# An antibody Fv against a FeoA-like domain

The target is a ferrous iron transporter FeoA-like domain-containing protein from Gammaproteobacteria.

Target sequence: MNAQKEVTPLDRLDVGTQARIAEIHGDRAMARRLLSLGLRVGSEISVVQHRKRGVVVASAGTRVALGACIADKLLMQTIDNH

Starting Fv, numbered sequentially along each chain: VH: EVKLLESGPGLVQPSQTLSLTCTVSGFSLKHLRDSWVRQPPGKGLEWIAAIKRDGEKFYNSALKSRLSINRDTSKSQVFLKMNSLQTEDTAIYFCTRITYQSDSFYWGPGTMVTVSS VL: DIQMTQSPPSLSASLGDKVTITCQASQDFLLHLAWYQQKPGKAPRQLIRYLFYLQLGTPSRFSGSGSGRDFSFSISNVASEDIASYYCLQDGDTYTFGAGTKLEIK

Predicted starting complex, target first:
């Protein structure tokens, strides 16, 4: 078990952070919605903007707005920490 | 290594204004936010206020009308002001800092504030 | 604001026991949940962040879990150094601590 794995919820990352989706802690319906937006475990994103109720990320040349209830269920591993 | 140290008046009278300073030393880290938390004697922890790195401020809604949080980044200090003190505000006041790396939560040793006539 | 109801307010355990402390939230959330230990006369120390991730230096006998509004913290193989008060924290934009649980060793 990885006792001190360095992960951070998406909603806690500063604007401009580049990170990879490490874990998705939502239900299957949420995972399917994310996949339809091009987001899955392993996807690399950058944080574009914080909003009061969510986060805008850039992935593969497109911007995706994610609500707060989604952003707090995505654990991210920052790419600069490697 | 990050070290935080609270300083304040110790004893204050009811209706006066509390002013607390947290001095942060020994670091150059990507911090996320600084907060104040208090603990009345023999009781639990109560979060008071926070200020994020970008300057956005958050307050405990029950206390918000009496609170002001500010900082001086050039001196690495965070300030808490609380108006209209009552005896129920007697507590140990802690400052805290969250950083990105390891999501470390740093706490000062706390400073006791007694509100008494 | 989210309310956090922590139980029990106190526990008495024997060395080697497993103990469990719970927090119930007034709203659903998942990962913005931490657990703190506070030994007498000391500042609190974070043991667990993001529901179940151990902080550096937290022994593996500590664990956290939960879903929806129901969260649990467990200590397996309780040791004498575990005498402390324990608090859950919901840490969104604003923070809410549970009322705390005092753990005593028989």
């Amino acid at each position: 078990m990885n006792a001190q794995k360095e992960v951070t919820p998406l909603d806690r990352l500063d604007v401009g952070t580049q990170a990879r989706i490490a874990e998705i802690h939502g239900d299957r319906a949420m995972a399917r919605r994310l996949l339809s937006l091009g987001l899955r475990v392993g996807s690399e994103i950058s944080v574009v903007q914080h909003r009061k109720r969510g986060v805008v990320v850039a992935s593969a040349g497109t911007r995706v707005a994610l609500g707060a209830c989604i952003a707090d269920k995505l654990l991210m591993q920052t790419i600069d920490n490697h | 290594e990050v070290k935080l140290l609270e300083s304040g008046p110790g004893l204050v009278q009811p209706s006066q204004t509390l002013s607390l300073t947290c001095t942060v030393s020994g670091f150059s880290l990507k911090h996320l936010r600084d907060s104040w938390v208090r603990q009345p004697p023999g009781k639990g922890l109560e979060w008071i206020a926070a200020i994020k790195r970008d300057g956005e401020k958050f307050y405990n809604s029950a206390l918000k009308s009496r609170l002001s949080i500010n900082r001086d980044t050039s001196k690495s200090q965070v300030f808490l002001k609380m108006n209209s003190l009552q005896t129920e505000d007697t507590a140990i006041y802690f400052c805290t800092r969250i950083t990105y790396q390891s999501d470390s939560f740093y706490w000062g040793p706390g400073t006791m504030v007694t509100v008494s006539s | 604001d989210i309310q956090m109801t922590q139980s029990p307010p106190s526990l008495s355990a024997s060395l080697g026991d497993k103990v469990t402390i719970t927090c119930q939230a007034s709203q659903d959330f998942l990962l913005h949940l931490a657990w703190y230990q506070q030994k007498p006369g000391k500042a609190p120390r974070q043991l667990i962040r993001y529901l179940f991730y151990l902080q550096l230096g937290t022994p593996s006998r500590f664990s956290g879990s939960g879903s929806g509004r129901d969260f649990s913290f467990s200590i397996s193989n309780v040791a004498s150094e575990d005498i402390a008060s324990y608090y859950c924290l919901q840490d969104g934009d604003t923070y809410t601590f549970g009322a705390g649980t005092k753990l005593e060793i028989k």

None of these antibodies has been made or tested; all structures and binding effects are predictions.

## The first loops and the light-chain edge

Should light-chain Phe29 be changed to Pro, recognition of the target is predicted to deteriorate. Phe29, in CDR-L1, has no steady target contact, yet the candidate cannot be placed with confidence. Proline restricts the backbone and may distort a loop whose next three residues all touch the target. The starting design remains the template for further substitutions.

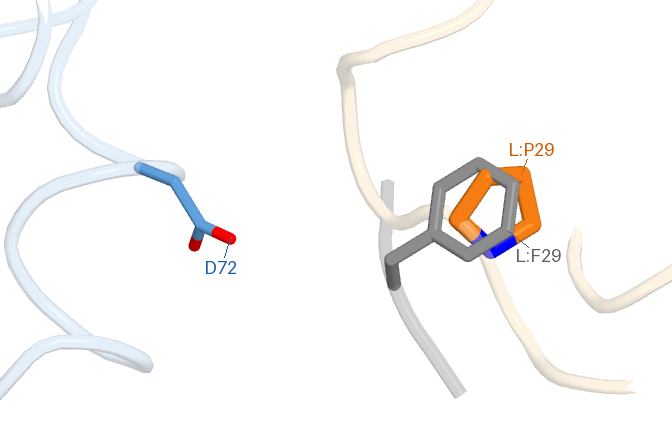
Light-chain Phe29 to Pro near target Asp72, with the old side chain gray, the new one orange and target residues blue. In every panel, a dashed line is a polar contact in that particular model; the text goes by what most predictions agree on, which may be fewer bonds.

What heavy-chain His31 to Arg and light-chain Tyr53 to Arg together do to predicted binding is improve it. His31, in CDR-H1, has no steady contact, whereas Arg31 hydrogen-bonds to target His50 and the backbone of Asp11 and Leu13, and lies against Asp14. In CDR-L2, Arg53 replaces tyrosine's hydrogen bond to target Glu23 with a salt bridge, keeping contact with Val7 but losing Lys5 and Leu75. Both arginines plausibly suit their acidic surroundings, but the pose also shifts, and neither can be credited alone. This candidate becomes the template.

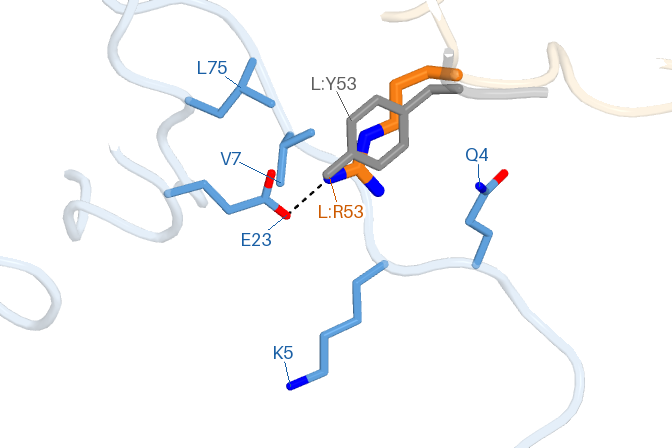
Light-chain Tyr53 to Arg, with target Lys5, Val7, Glu23 and Leu75.

The light-chain Arg53 to Ser variant is about equal to the template in predicted binding. Serine gives up the salt bridge to target Glu23 and hydrogen-bonds to the Val7 backbone instead. That bridge therefore seems dispensable, although Arg53 stays in the template.

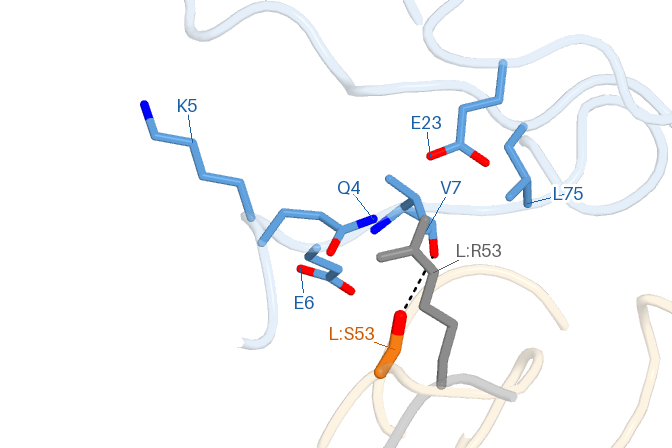
Light-chain Arg53 to Ser, with target Glu6, Val7 and Glu23.

Should light-chain Gly92 become Arg, recognition is expected to continue essentially unaltered. This CDR-L3 position goes from no steady contact to a salt bridge with target Asp72. Meanwhile, heavy-chain Arg31 gains a bridge to target Asp14 but loses hydrogen bonds to Asp11 and His50, so gains and losses may cancel. The template is unchanged.

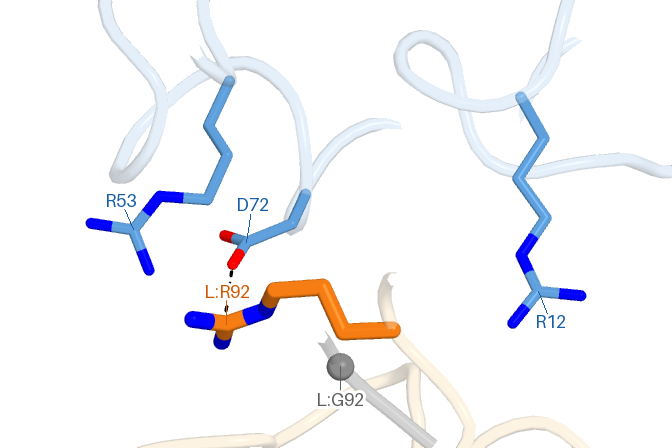
Light-chain Gly92 to Arg, with target Arg12, Arg53 and Asp72.

## Around target Pro9, Lys73 and Leu75

What heavy-chain Tyr100 to Thr with light-chain Leu31 to Tyr does to computed binding is reduce it sharply. In the template, Tyr100 of CDR-H3 rests against target Arg12, while Leu31 fits among Pro9, Asp72, Lys73 and Leu75. No reliable pose emerges for the candidate. Threonine may be too short, or tyrosine too bulky for the leucine's place, and the pair is discarded.

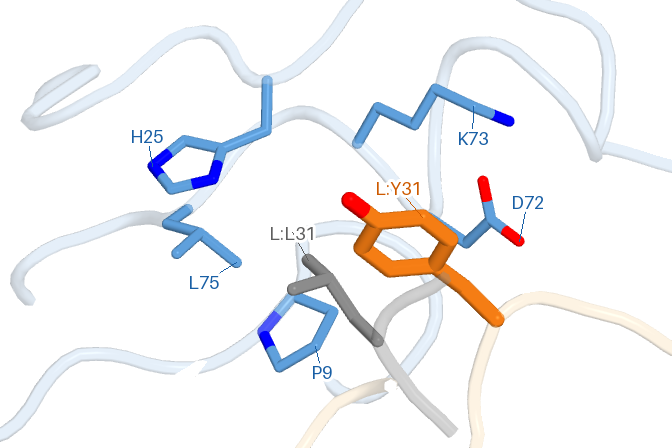
Light-chain Leu31 to Tyr, with target Pro9, His25, Asp72, Lys73 and Leu75.

The variant combining heavy-chain Asp103 to Asn and light-chain Tyr50 to Arg is predicted to be a much weaker binder than the template. Removing the charge of Asp103, which sits near target Glu6, ought to ease repulsion. However, Tyr50 covers target Pro9, and an aromatic ring generally suits proline better than a charged side chain does. That loss is the likelier cause, though the complex is too uncertain to inspect. Neither substitution is kept.

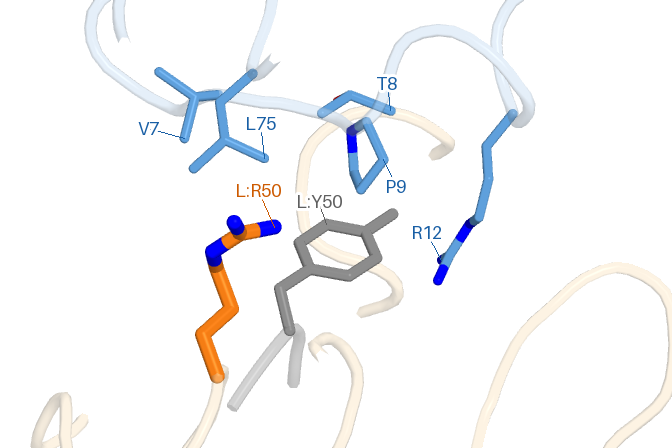
Light-chain Tyr50 to Arg, with target Thr8, Pro9 and Arg12.

Should light-chain Leu30 be replaced by Gly, predicted recognition improves. Leucine leans on target His25, whereas glycine only grazes Asp72 and Lys73. Neighboring light-chain Leu31 now takes up the His25 contact and forms a backbone-to-backbone hydrogen bond with target Asp72. A smaller, more flexible residue may let the loop settle closer, even as light-chain Arg53 loses its bridge to target Glu23. Gly30 joins the template.

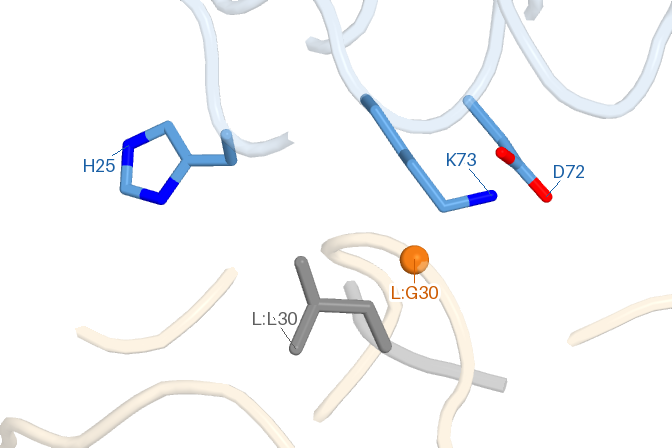
Light-chain Leu30 to Gly, with target His25, Asp72 and Lys73.

What light-chain Phe52 to Asp does to modelled binding is reduce it. This CDR-L2 phenylalanine touches target Val7 and Leu75, while aspartate finds no steady partner. The pose shifts, and light-chain Leu31 loses target Pro9. A carboxylate may be unwelcome beside this nonpolar patch, so the template keeps Phe52.

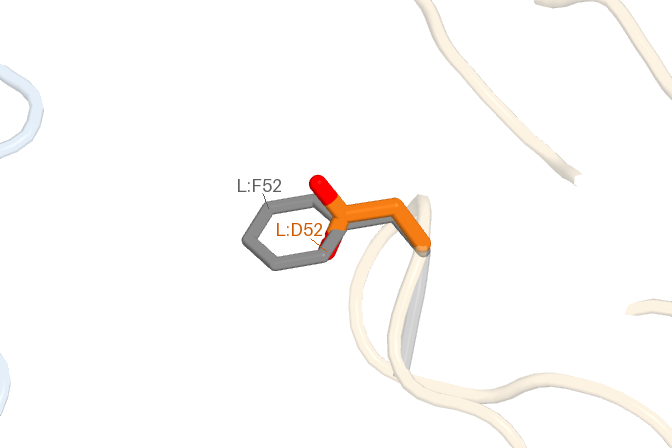
Light-chain Phe52 to Asp, with the old binder laid onto the new pose and no target residue close enough to draw.

## Target Arg12 to Thr17 and the flanking contacts

The heavy-chain Gln101 to Asn variant is predicted to bind much like the template. Both CDR-H3 amides hydrogen-bond to target Thr17 and the backbone of Arg12 and Asp14. The shorter asparagine covers less surface, but heavy-chain Tyr100 picks up contacts with target Leu13 and Asp14. Preserving the hydrogen bonds may matter more than length. Gln101 is retained.

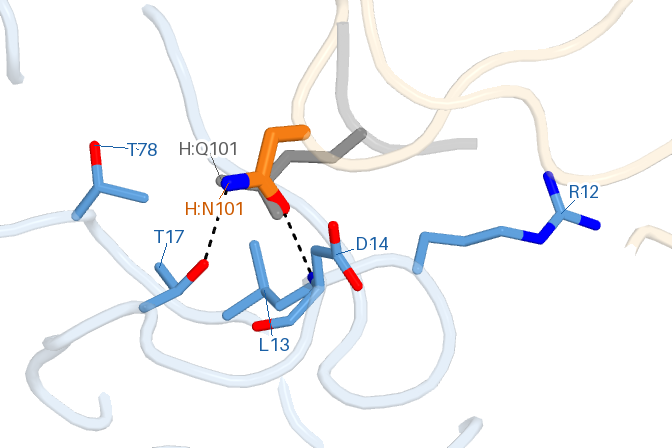
Heavy-chain Gln101 to Asn, with target Arg12, Leu13, Asp14 and Thr17.

Should light-chain Phe52 become Ser, recognition is expected to stay about the same. Like aspartate, serine loses the contacts with target Val7 and Leu75. The comparison suggests that aspartate's penalty comes from its charge rather than from the missing ring. The template stands.

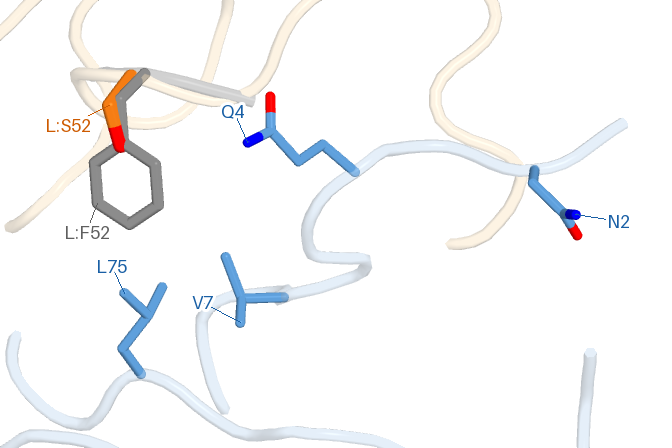
Light-chain Phe52 to Ser, with target Val7 and Leu75.

What heavy-chain Arg31 to Gln with light-chain Gly30 to Lys does to predicted binding is reduce it greatly. Arg31 had hydrogen-bonded to target His50 and the Asp11 backbone, and the candidate has no dependable pose. Glutamine may miss those partners, while lysine adds bulk and positive charge beside target Lys73. The two effects cannot be separated, and both substitutions are dropped.

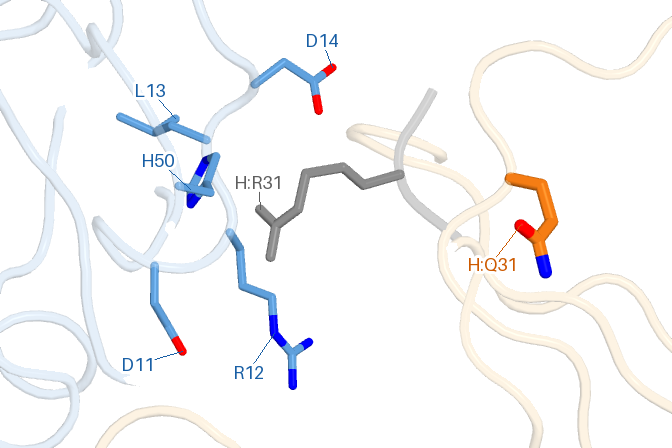
Heavy-chain Arg31 to Gln, laid onto the earlier design's pose, with target Asp11, Asp14 and His50.

The variant with heavy-chain Gln101 to Glu and light-chain Gly30 to Thr is a far weaker binder than the template in the prediction. Glu101 loses glutamine's hydrogen bonds and only brushes target Glu6, Thr8 and Asp14. Its side chain cannot donate a hydrogen bond and may be repelled by Asp14. Thr30 gains a hydrogen bond to target Asp72, but could also constrain the loop. The pair is set aside.

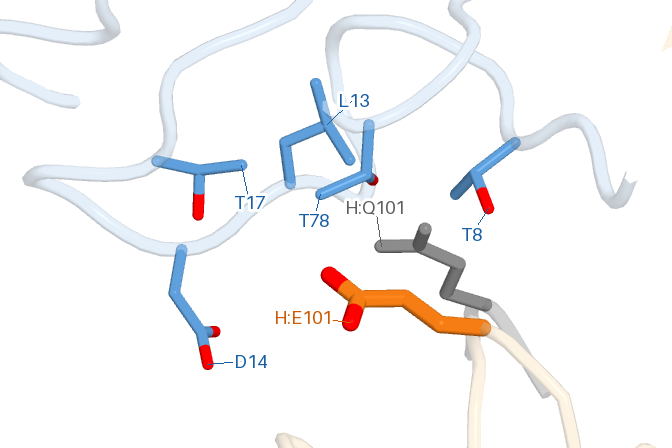
Heavy-chain Gln101 to Glu, with the old binder laid onto the new pose, and target Leu13, Asp14 and Thr17.

Should heavy-chain Arg31 to Ser and light-chain Asp91 to Gly be made together, predicted recognition hardly changes. Ser31 loses arginine's hydrogen bonds and just skims target Asp14. In CDR-L3, Gly91 keeps the backbone hydrogen bond to target Arg12 but loses the salt bridge. The pose shifts and heavy-chain Asp103 bridges to that arginine instead, perhaps compensating. Neither original side chain appears indispensable, though the template keeps both.

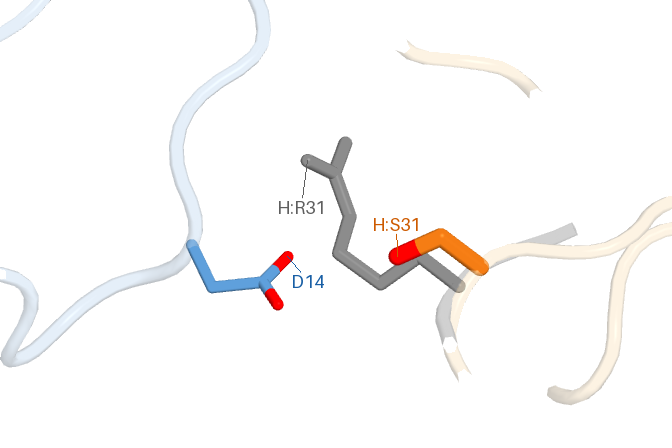
Heavy-chain Arg31 to Ser, with the old binder laid onto the new pose, and target Asp14.

## Around target Arg12 and Asp72

What heavy-chain Arg53 to Tyr with light-chain Gly92 to Arg does to predicted binding is improve it greatly. Where glycine barely reached target Arg12, Arg92 hydrogen-bonds to it through its backbone, and lies against Asp72 with a salt bridge. Heavy-chain Arg31 also gains a bridge to target Asp14. Neither residue at heavy-chain 53, in CDR-H2, contacts the target steadily, so contacts do not explain its role. Because Arg92 alone was neutral earlier, the gain may depend on Tyr53 or on the Gly30 acquired since. Both substitutions enter the template.

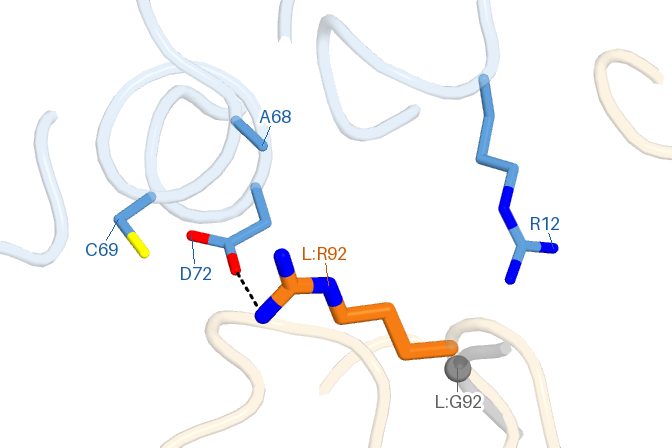
Light-chain Gly92 to Arg, with target Arg12, Ala68, Cys69 and Asp72.

The heavy-chain Tyr100 to Phe variant is essentially no different from the template in computed binding. Either ring lies against target Arg12, suggesting that the hydroxyl adds little. Tyr100 stays.

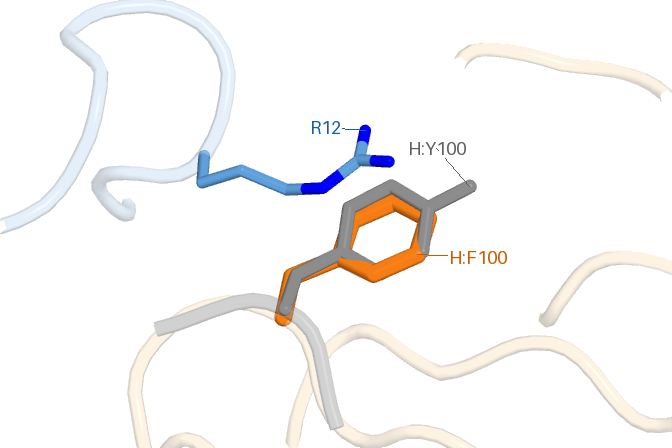
Heavy-chain Tyr100 to Phe, with target Arg12.

Should light-chain Tyr50 to Met and light-chain Arg92 to Glu be combined, recognition is predicted to deteriorate severely. The candidate yields no trustworthy pose. Methionine removes the ring over target Thr8 and Pro9, and glutamate puts a like charge where arginine paired with Asp72. Either could be responsible, and neither is adopted.

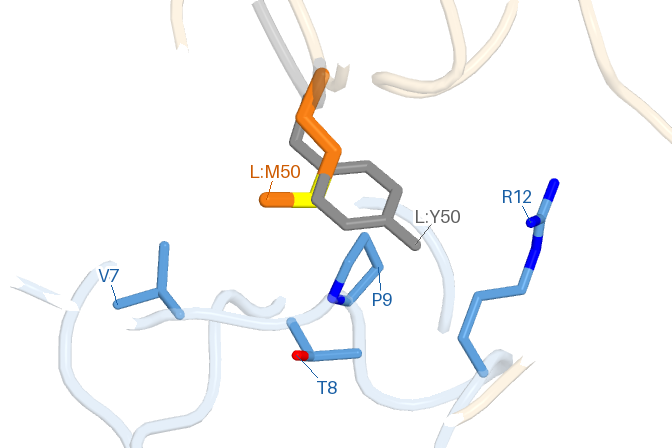
Light-chain Tyr50 to Met, with target Val7, Thr8, Pro9 and Arg12.

## The interface as a whole

The best design carries heavy-chain His31 to Arg and Arg53 to Tyr, with light-chain Leu30 to Gly, Tyr53 to Arg and Gly92 to Arg. It is predicted to bind far better than the starting Fv, and its modelled interface is confident.

Final sequence: VH: EVKLLESGPGLVQPSQTLSLTCTVSGFSLKRLRDSWVRQPPGKGLEWIAAIKYDGEKFYNSALKSRLSINRDTSKSQVFLKMNSLQTEDTAIYFCTRITYQSDSFYWGPGTMVTVSS VL: DIQMTQSPPSLSASLGDKVTITCQASQDFGLHLAWYQQKPGKAPRQLIRYLFRLQLGTPSRFSGSGSGRDFSFSISNVASEDIASYYCLQDRDTYTFGAGTKLEIK

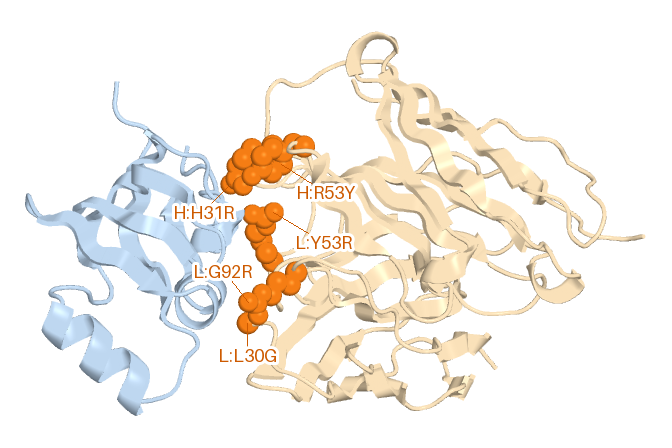
The final complex, with the target pale blue, the binder pale orange and side chains that differ from the start as orange spheres.

The predictions favor a binder that surrounds target Arg12, with an aromatic ring at heavy-chain 100 and hydrogen bonds from light-chain His32 and the backbone of light-chain 91 and 92. They favor a neutral amide at heavy-chain 101 for target Thr17 and the Asp14 backbone. Arginines at heavy-chain 31 and light-chain 92 complement target Asp14 and Asp72, although neither is shown to improve predicted binding alone.

On the nonpolar surface around target Pro9 and Leu75, the favored arrangement is light-chain Tyr50 and Leu31, with glycine at light-chain 30. Light-chain 52 and 53 are more forgiving, and each tolerates serine.

The clearest things to avoid are proline at light-chain 29 and aspartate at light-chain 52. Evidence from paired substitutions also cautions against glutamate at heavy-chain 101 or light-chain 92, larger residues at light-chain 30 or 31, and losing the rings at light-chain 50 or heavy-chain 100.